An antibody Fv against an AraC family regulator from Klebsiella variicola

The surface this antibody covers is made of two helical stretches and their neighbouring loops, on an AraC family transcriptional regulator from Klebsiella variicola, possibly just one domain of it. Every structure here, and every verdict on binding, comes from computation rather than measurement.

The target: MQHHVPLSDSIISNSQTLVNSAIQYIYQNIKNNISVYDISEYLQVSRQYVHRIFKKQTGMTVNTFISHKKNRICDDGYHPRY

The starting Fv: VH: EVQLVESGGGLIQPGGSLRLSCAASGFTISSYFMSWVRQAPGKGLEWVSVIRRRGRIYYADSVKGRFTISRDNSKNTLYLQMSSLRAEDTAVYYCARIDFIAFAYWGQGTMVTVSS VL: DIQMTQSPFTLSASVGDRVTITCRASQSIYTLVNWYQQKPGKAPKLLIYANNNLLSGVPSRFSGSESGTDFTLTISSLQPEDFATYYCQQHSSNSITFGQGTKVEIK

Here is the predicted structure of the unmutated complex.
Amino acid sequence: MQHHVPLSDSIISNSQTLVNSAIQYIYQNIKNNISVYDISEYLQVSRQYVHRIFKKQTGMTVNTFISHKKNRICDDGYHPRY
Amino acid sequence: EVQLVESGGGLIQPGGSLRLSCAASGFTISSYFMSWVRQAPGKGLEWVSVIRRRGRIYYADSVKGRFTISRDNSKNTLYLQMSSLRAEDTAVYYCARIDFIAFAYWGQGTMVTVSS
Amino acid sequence: DIQMTQSPFTLSASVGDRVTITCRASQSIYTLVNWYQQKPGKAPKLLIYANNNLLSGVPSRFSGSESGTDFTLTISSLQPEDFATYYCQQHSSNSITFGQGTKVEIK
Repeated sequence: MQHHVPLSDSIISNSQTLVNSAIQYIYQNIKNNISVYDISEYLQVSRQYVHRIFKKQTGMTVNTFISHKKNRICDDGYHPRY
Repeated sequence: EVQLVESGGGLIQPGGSLRLSCAASGFTISSYFMSWVRQAPGKGLEWVSVIRRRGRIYYADSVKGRFTISRDNSKNTLYLQMSSLRAEDTAVYYCARIDFIAFAYWGQGTMVTVSS
Repeated sequence: DIQMTQSPFTLSASVGDRVTITCRASQSIYTLVNWYQQKPGKAPKLLIYANNNLLSGVPSRFSGSESGTDFTLTISSLQPEDFATYYCQQHSSNSITFGQGTKVEIK
């Protein structure tokens, strides 16, 4: 008999942890094109679920959050690519 | 019961090639992120590569261009094709399943020794 | 890539001691850290995921915490089966990084 660490099924039910990981993904990839699909693939959950928990916790959609963070980079003196 | 069993390790000369296999049971490998992690004798853990559920692949910089991760879903088996092997590739190679962001299940490892 | 700097490298302790192991991340924004235990000749075992979530079946003497870029694993009262090497790990979008490891040895 092998003694394994229990499955991470309980991890998926923790929406706060998932949203925090989604935000980490966005910051790490802010200079690239980022889609909800890429985030949902990374987190191993459905896009519909990502949309729901992200808006519930942050008050904005994933796409709005990404756009907001890209604008802050420009406001801090970062020049967008033309 | 989830099990991962690595095989294919052995002694190889520098510049050589070797293919590792990881037979999975108790789950479908295409439904999870699958990864290789290695550990040189007396050293820490080093991530090698991951293949995501939909087939996107990432490598550690130390192995890019020399190692290829792949899977055969019909055999429920993960592979690591290693080429241009160097002494610093000497390690126990673990197969692991990633649940969320963590290595939830590990095999027992297979030893690869690269020596003249 | 996020670098994980783990300390101490080696720790000598007695049964019953409180043990604290620290990992520092090179970037702090929303970093999530997992903790593993490895005994000689065995594969690593996941103990804690996402900073402070204890897996079912892991003894409650293990806990994780985070403050800024510092992530800690604490064993509140060391037991004989806890002498092992411990690793922290983070998972970013395209890379995965382990700390160097902390070997907990019997004094």

Numbering runs sequentially along each chain. Antibody residues are labelled VH or VL, and unlabelled residues are the target's. Each candidate is compared with the parent sequence, the best design so far.

1. We begin with VH F33L and VH R54L. VH Phe33, in CDR-H1, rests against Tyr42 and Gln44, while VH Arg54, in CDR-H2, hydrogen-bonds to Tyr37. Predicted affinity is lower. The complex cannot be placed reliably, so we cannot say which leucine is responsible.

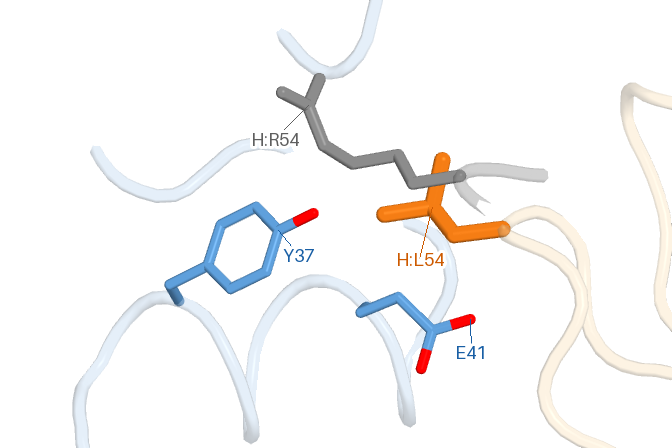
VH R54L near Tyr37 and Glu41, with the old side chain gray, the new one orange and target residues blue. The close-ups each come from a single predicted structure, whose polar contacts are dashed; the text follows the consensus of the predictions, so the two can differ.

2. VH R54D reverses the charge of that arginine beside Tyr37. Predicted affinity is about the same. The aspartate keeps a hydrogen bond to Tyr37 but sits near the like-charged Glu41. That glutamate trades its salt bridges with VH Arg52 and VH Arg56 for one with VH Arg53, which may compensate.

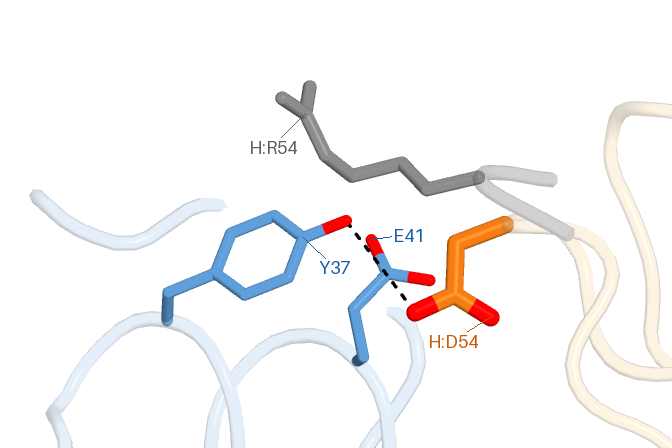
VH R54D with Tyr37 and Glu41.

3. VH R54Q puts a neutral amide in place of the same Tyr37 partner. Again, predicted affinity holds steady. The glutamine only grazes Tyr37 and Glu41, suggesting that neither the arginine's charge nor its hydrogen bond is essential.

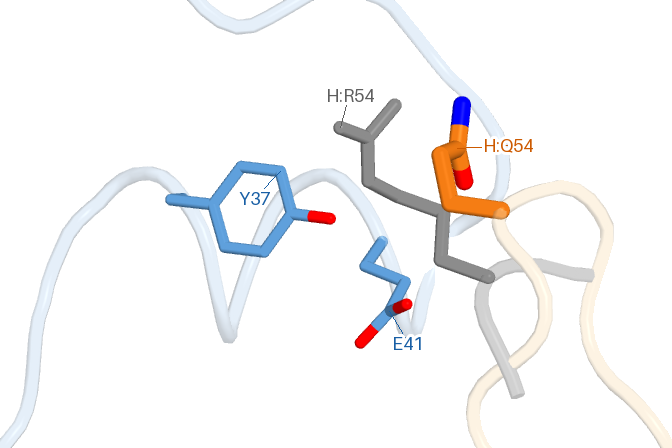
VH R54Q beside Tyr37 and Glu41.

4. In CDR-L1 we pair VL Y30I with VL T31N. The tyrosine lies against Ile23, Gln24 and Tyr27, and the threonine brushes Gln24. Predicted affinity is essentially unchanged. The isoleucine makes little contact, while the asparagine hydrogen-bonds to the Asn20 backbone and, through its own backbone, to Gln24. Gains and losses may cancel.

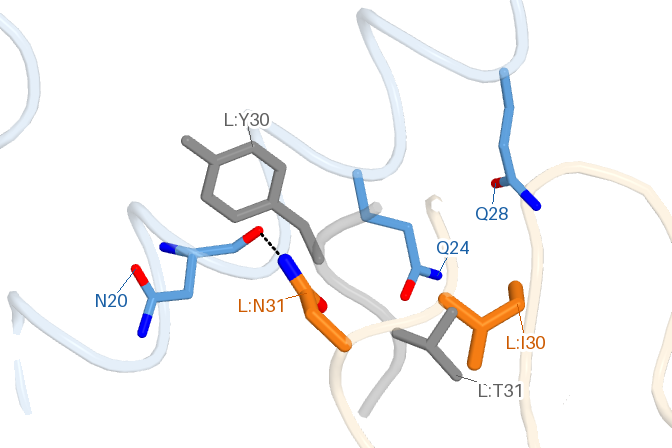
VL Y30I and VL T31N with Asn20, Gln24 and Gln28, the old binder overlaid on the new pose.

5. The next candidate carries VL I29F and VL L32N, in the same loop. The isoleucine has no lasting target contact, and the leucine leans on Ser21. Predicted affinity is higher, and this becomes the parent sequence. The phenylalanine also stays off the target, but the asparagine hydrogen-bonds to Gln24. An amide plausibly suits this polar patch, though either swap could contribute.

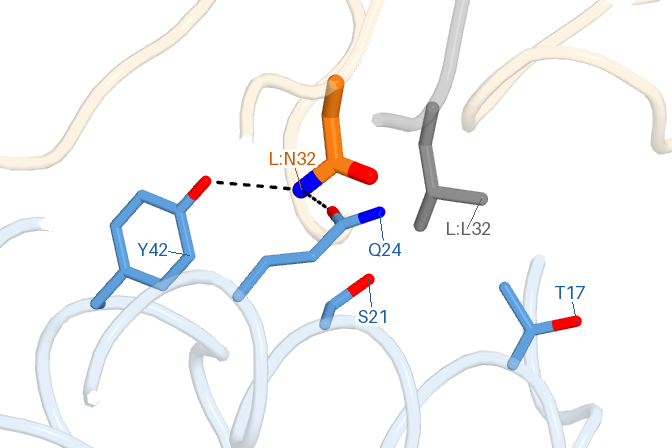
VL L32N among Thr17, Ser21, Gln24 and Tyr42.

6. VL H91L replaces a CDR-L3 histidine that presses against Tyr42 and bonds to it through the backbone. Predicted affinity is far lower. No dependable pose emerges, so we can only suspect that leucine fails to reproduce the histidine's fit.

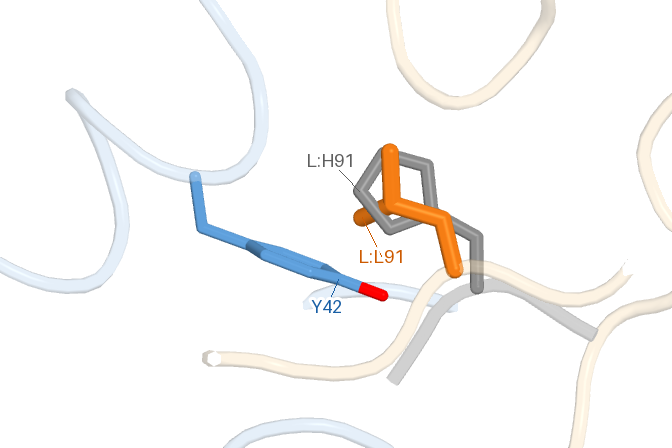
VL H91L next to Tyr42.

7. VH F100Y adds a hydroxyl to the CDR-H3 ring that nestles among Ile12, Thr17, Leu18, Ser21 and Leu43. Predicted affinity comes out lower. The tyrosine keeps most of those neighbours, exchanges Ile12 for Ser13, and hydrogen-bonds to Ser21 and the Thr17 backbone. These contacts do not explain the loss.

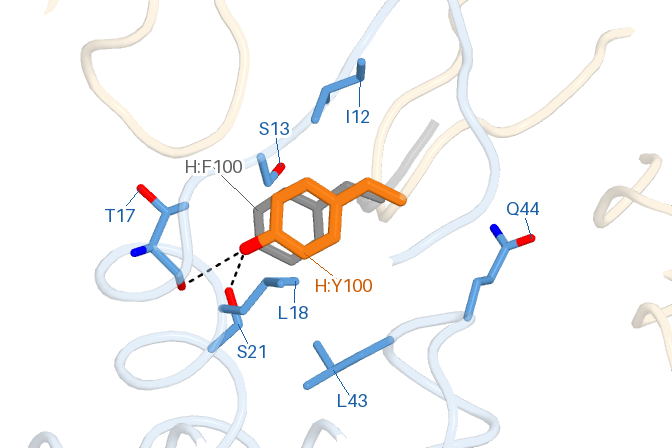
VH F100Y with Ile12, Ser13, Thr17, Leu18, Ser21, Leu43 and Gln44.

8. VH F33K changes the ring that now touches Glu41, Tyr42 and Gln44. This candidate also has lower predicted affinity. The lysine hydrogen-bonds to the Tyr42 backbone but gives up the Glu41 contact. In this setting, the new bond may not repay the loss of aromatic packing.

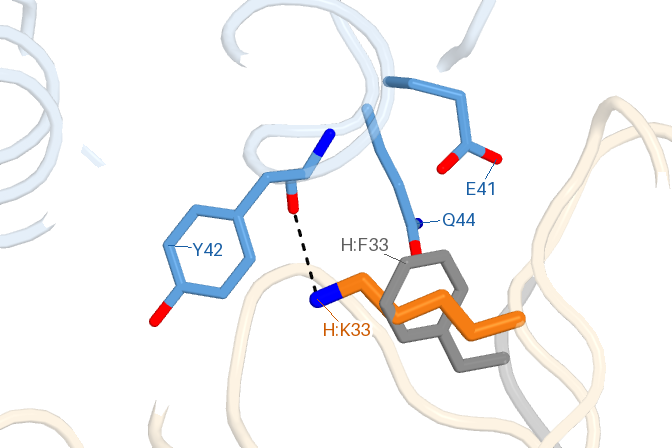
VH F33K with Glu41, Tyr42 and Gln44.

9. Now VH F33K and VH F100Y come together with VH R52Y, which replaces a CDR-H2 arginine resting on Glu41. Predicted affinity is higher, and all three pass into the parent sequence. VH Tyr52 lies against Glu41 and Tyr42, VH Lys33 bonds to the Tyr42 backbone, and VH Tyr100 makes its hydrogen bonds while keeping Ile12. So two swaps that lose separately can belong to a winning combination. Perhaps the new ring replaces packing lost at VH 33, but VH R52Y is never tested alone.

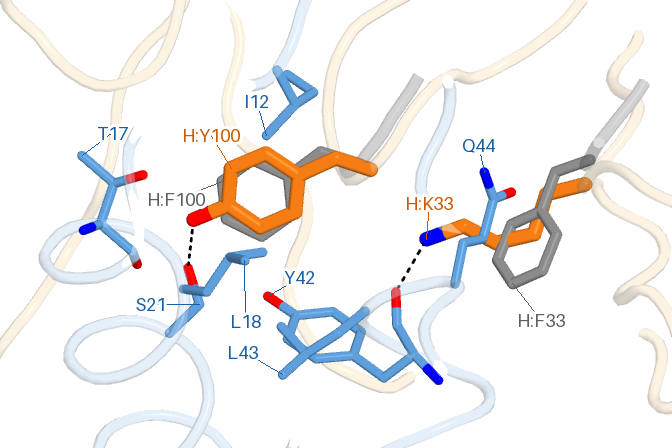
VH F100Y and VH F33K with Ile12, Thr17, Leu18, Ser21, Tyr42, Leu43 and Gln44.

10. VH Y52V shrinks that ring on Glu41 and Tyr42, and VL A50T enlarges a CDR-L2 alanine touching Thr17. The result is lower predicted affinity. The threonine still meets Thr17, whereas the valine loses steady contact with the target. Its short reach is the likelier cause, although the swaps are not separated.

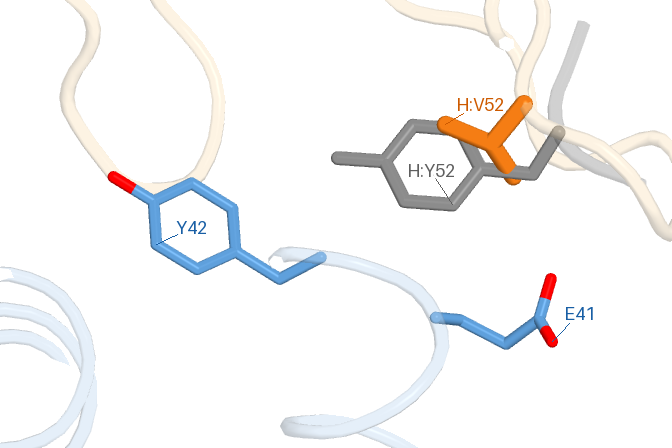
VH Y52V near Glu41 and Tyr42.

11. VH I101Q makes a polar residue of the CDR-H3 isoleucine lying against Tyr42. Predicted affinity stays level. The glutamine preserves that contact and hydrogen-bonds to Ser21 and the Tyr42 backbone, perhaps just covering the cost of taking an amide out of water.

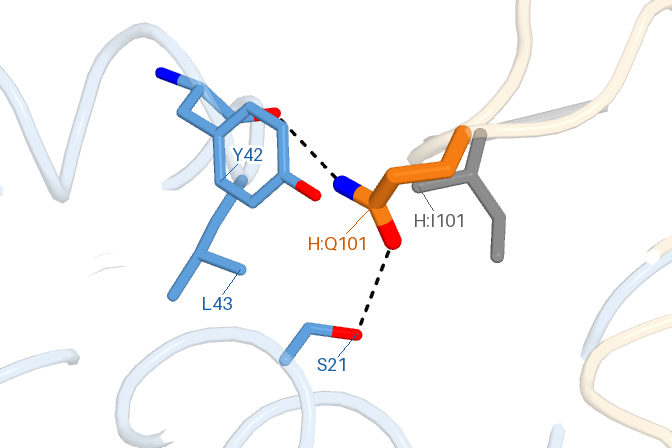
VH I101Q with Ser21, Tyr42 and Leu43.

12. We turn to VL L55N and VL S93R. The CDR-L2 leucine contacts Ile11, and the CDR-L3 serine sits against Tyr25, hydrogen-bonding to Gln28 and Asn29. Predicted affinity is much lower. The asparagine hardly reaches Ile11, the arginine keeps only Tyr25, and VH Arg53 loses its salt bridge to Glu41. Lost hydrophobic contact and lost polar bonds could both matter.

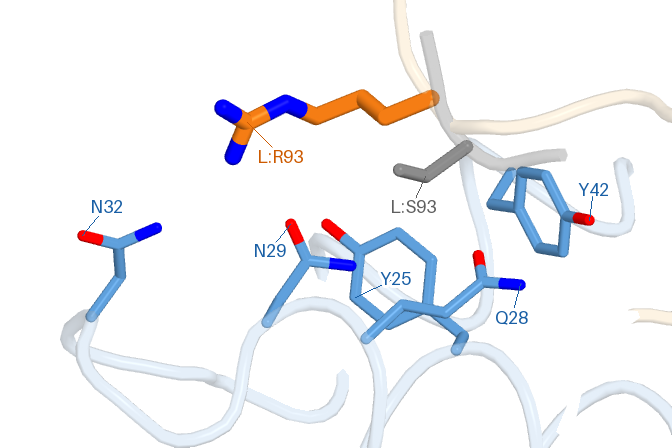
VL S93R with the target's Tyr25, Gln28, Asn29, Asn32 and Tyr42.

13. VL Y30I returns on its own, replacing a tyrosine that now spans Asn20, Ile23, Gln24 and Tyr27. Predicted affinity is higher, giving us a new parent sequence. The isoleucine merely skims Gln24, but VL Thr31 now hydrogen-bonds to that residue and VL Phe29 reaches Gln28. The smaller side chain may let its neighbours settle closer. Candidate 4, which showed no gain, had different residues at both neighbouring positions.

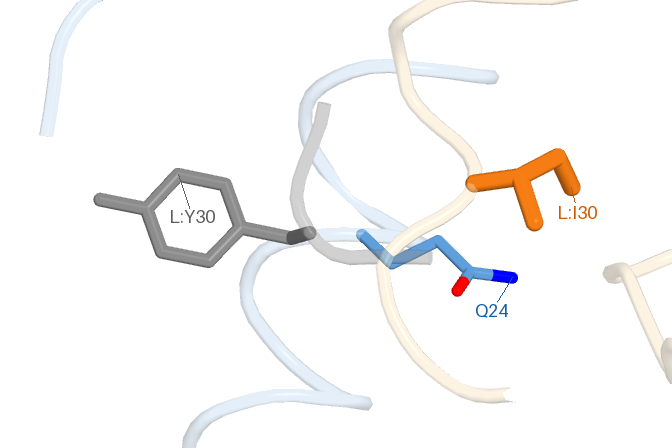
VL Y30I beside Gln24, the old binder overlaid on the new pose.

14. This candidate combines VL A50K, at the Thr17 contact, with VL H91F, where the histidine touches Tyr42 and makes backbone-mediated bonds with it and Gln24. Predicted affinity is far lower. The pose shifts, the lysine scarcely meets Thr17, and the phenylalanine keeps Tyr42 but loses Gln24. VH Tyr100 also leaves Thr17 and Ser21, so either larger side chain may be disturbing the central fit.

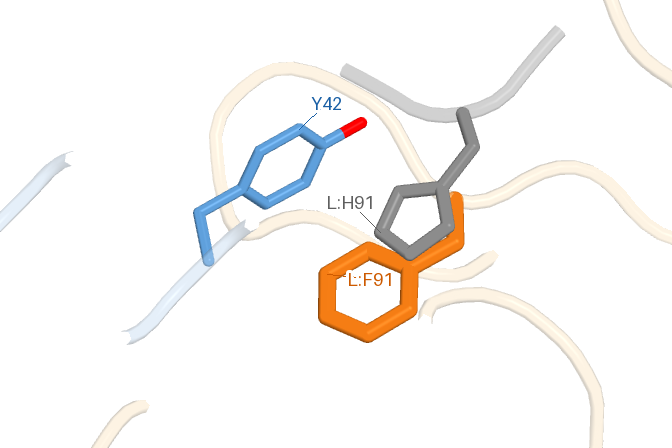
VL H91F against Tyr42.

15. VL N94D adds a charge to a CDR-L3 residue that hydrogen-bonds to Gln28. Predicted affinity is comparable to the parent's. The aspartate keeps the bond, as we might expect from a similarly shaped acceptor.

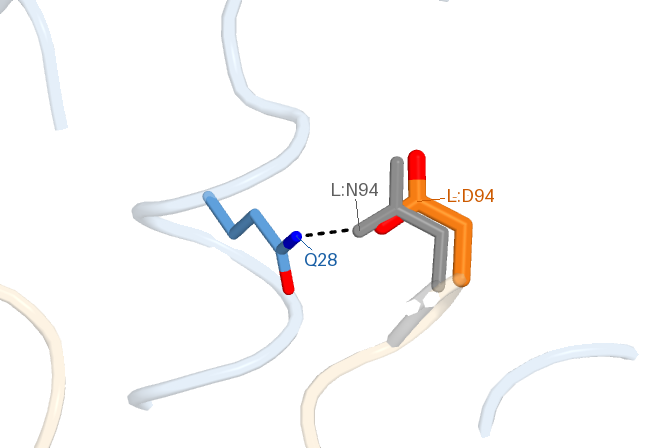
VL N94D with Gln28.

16. Here we take VH F27H and VH S31Y in CDR-H1, with VH R97D in CDR-H3. The phenylalanine and serine have no stable target contact, and the arginine only brushes Asp9 and Ser10. Predicted affinity is much lower. Of the new residues only the tyrosine engages, at Gln2. Elsewhere, VH Ile101 leaves Tyr42 and VH Arg54 loses its backbone bond to Glu41. The swaps may disturb the loops' support, or put unwelcome negative charge near Asp9, but we cannot single one out.

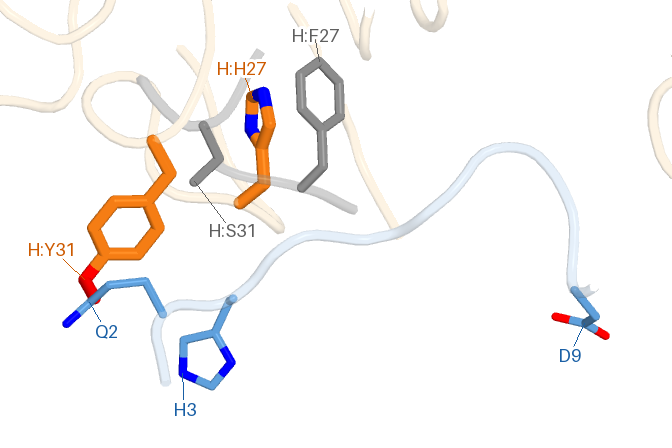
VH S31Y and VH F27H with Gln2, His3 and Asp9.

The best design overall is candidate 13, carrying VH F33K, R52Y and F100Y with VL I29F, Y30I and L32N. Its predicted affinity is far higher than the starting antibody's, and its modelled interface is moderately confident.

The final sequence: VH: EVQLVESGGGLIQPGGSLRLSCAASGFTISSYKMSWVRQAPGKGLEWVSVIYRRGRIYYADSVKGRFTISRDNSKNTLYLQMSSLRAEDTAVYYCARIDYIAFAYWGQGTMVTVSS VL: DIQMTQSPFTLSASVGDRVTITCRASQSFITNVNWYQQKPGKAPKLLIYANNNLLSGVPSRFSGSESGTDFTLTISSLQPEDFATYYCQQHSSNSITFGQGTKVEIK

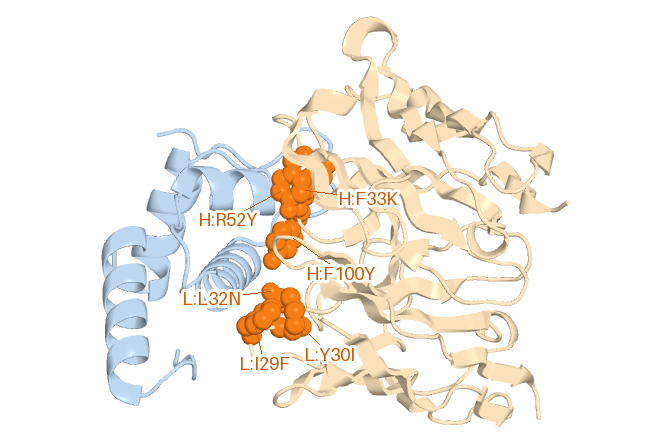
The final complex, target pale blue and binder pale orange, with side chains changed from the start as orange spheres.

What, then, does this target want? The predictions favor an aromatic ring at VH 100, among Ile12, Thr17, Leu18, Ser21 and Leu43. Around Glu41, Tyr42 and Gln44, they favor VH Tyr52, VH Lys33 and VL His91, with VH Arg53 supplying a salt bridge. Lysine at VH 33 and tyrosine at VH 100 appear in a better design only together and alongside VH Tyr52.

Along the polar face from Ser21 to Asn29, the favored design uses compact hydrogen-bonding residues at VL 31, 32 and 93, with isoleucine rather than tyrosine at VL 30. It also keeps VL Leu55 against Ile11. VH 54, VH 101 and VL 94 tolerate the polar replacements tried singly, without predicted gain.

The predictions argue against leucine at VL 91. More tentatively, since these swaps come in groups, they discourage shrinking VH 52, enlarging VL 50, 91 or 93, making VL 55 polar, and altering residues such as VH Phe27 and VH Arg97 that may support the binding loops.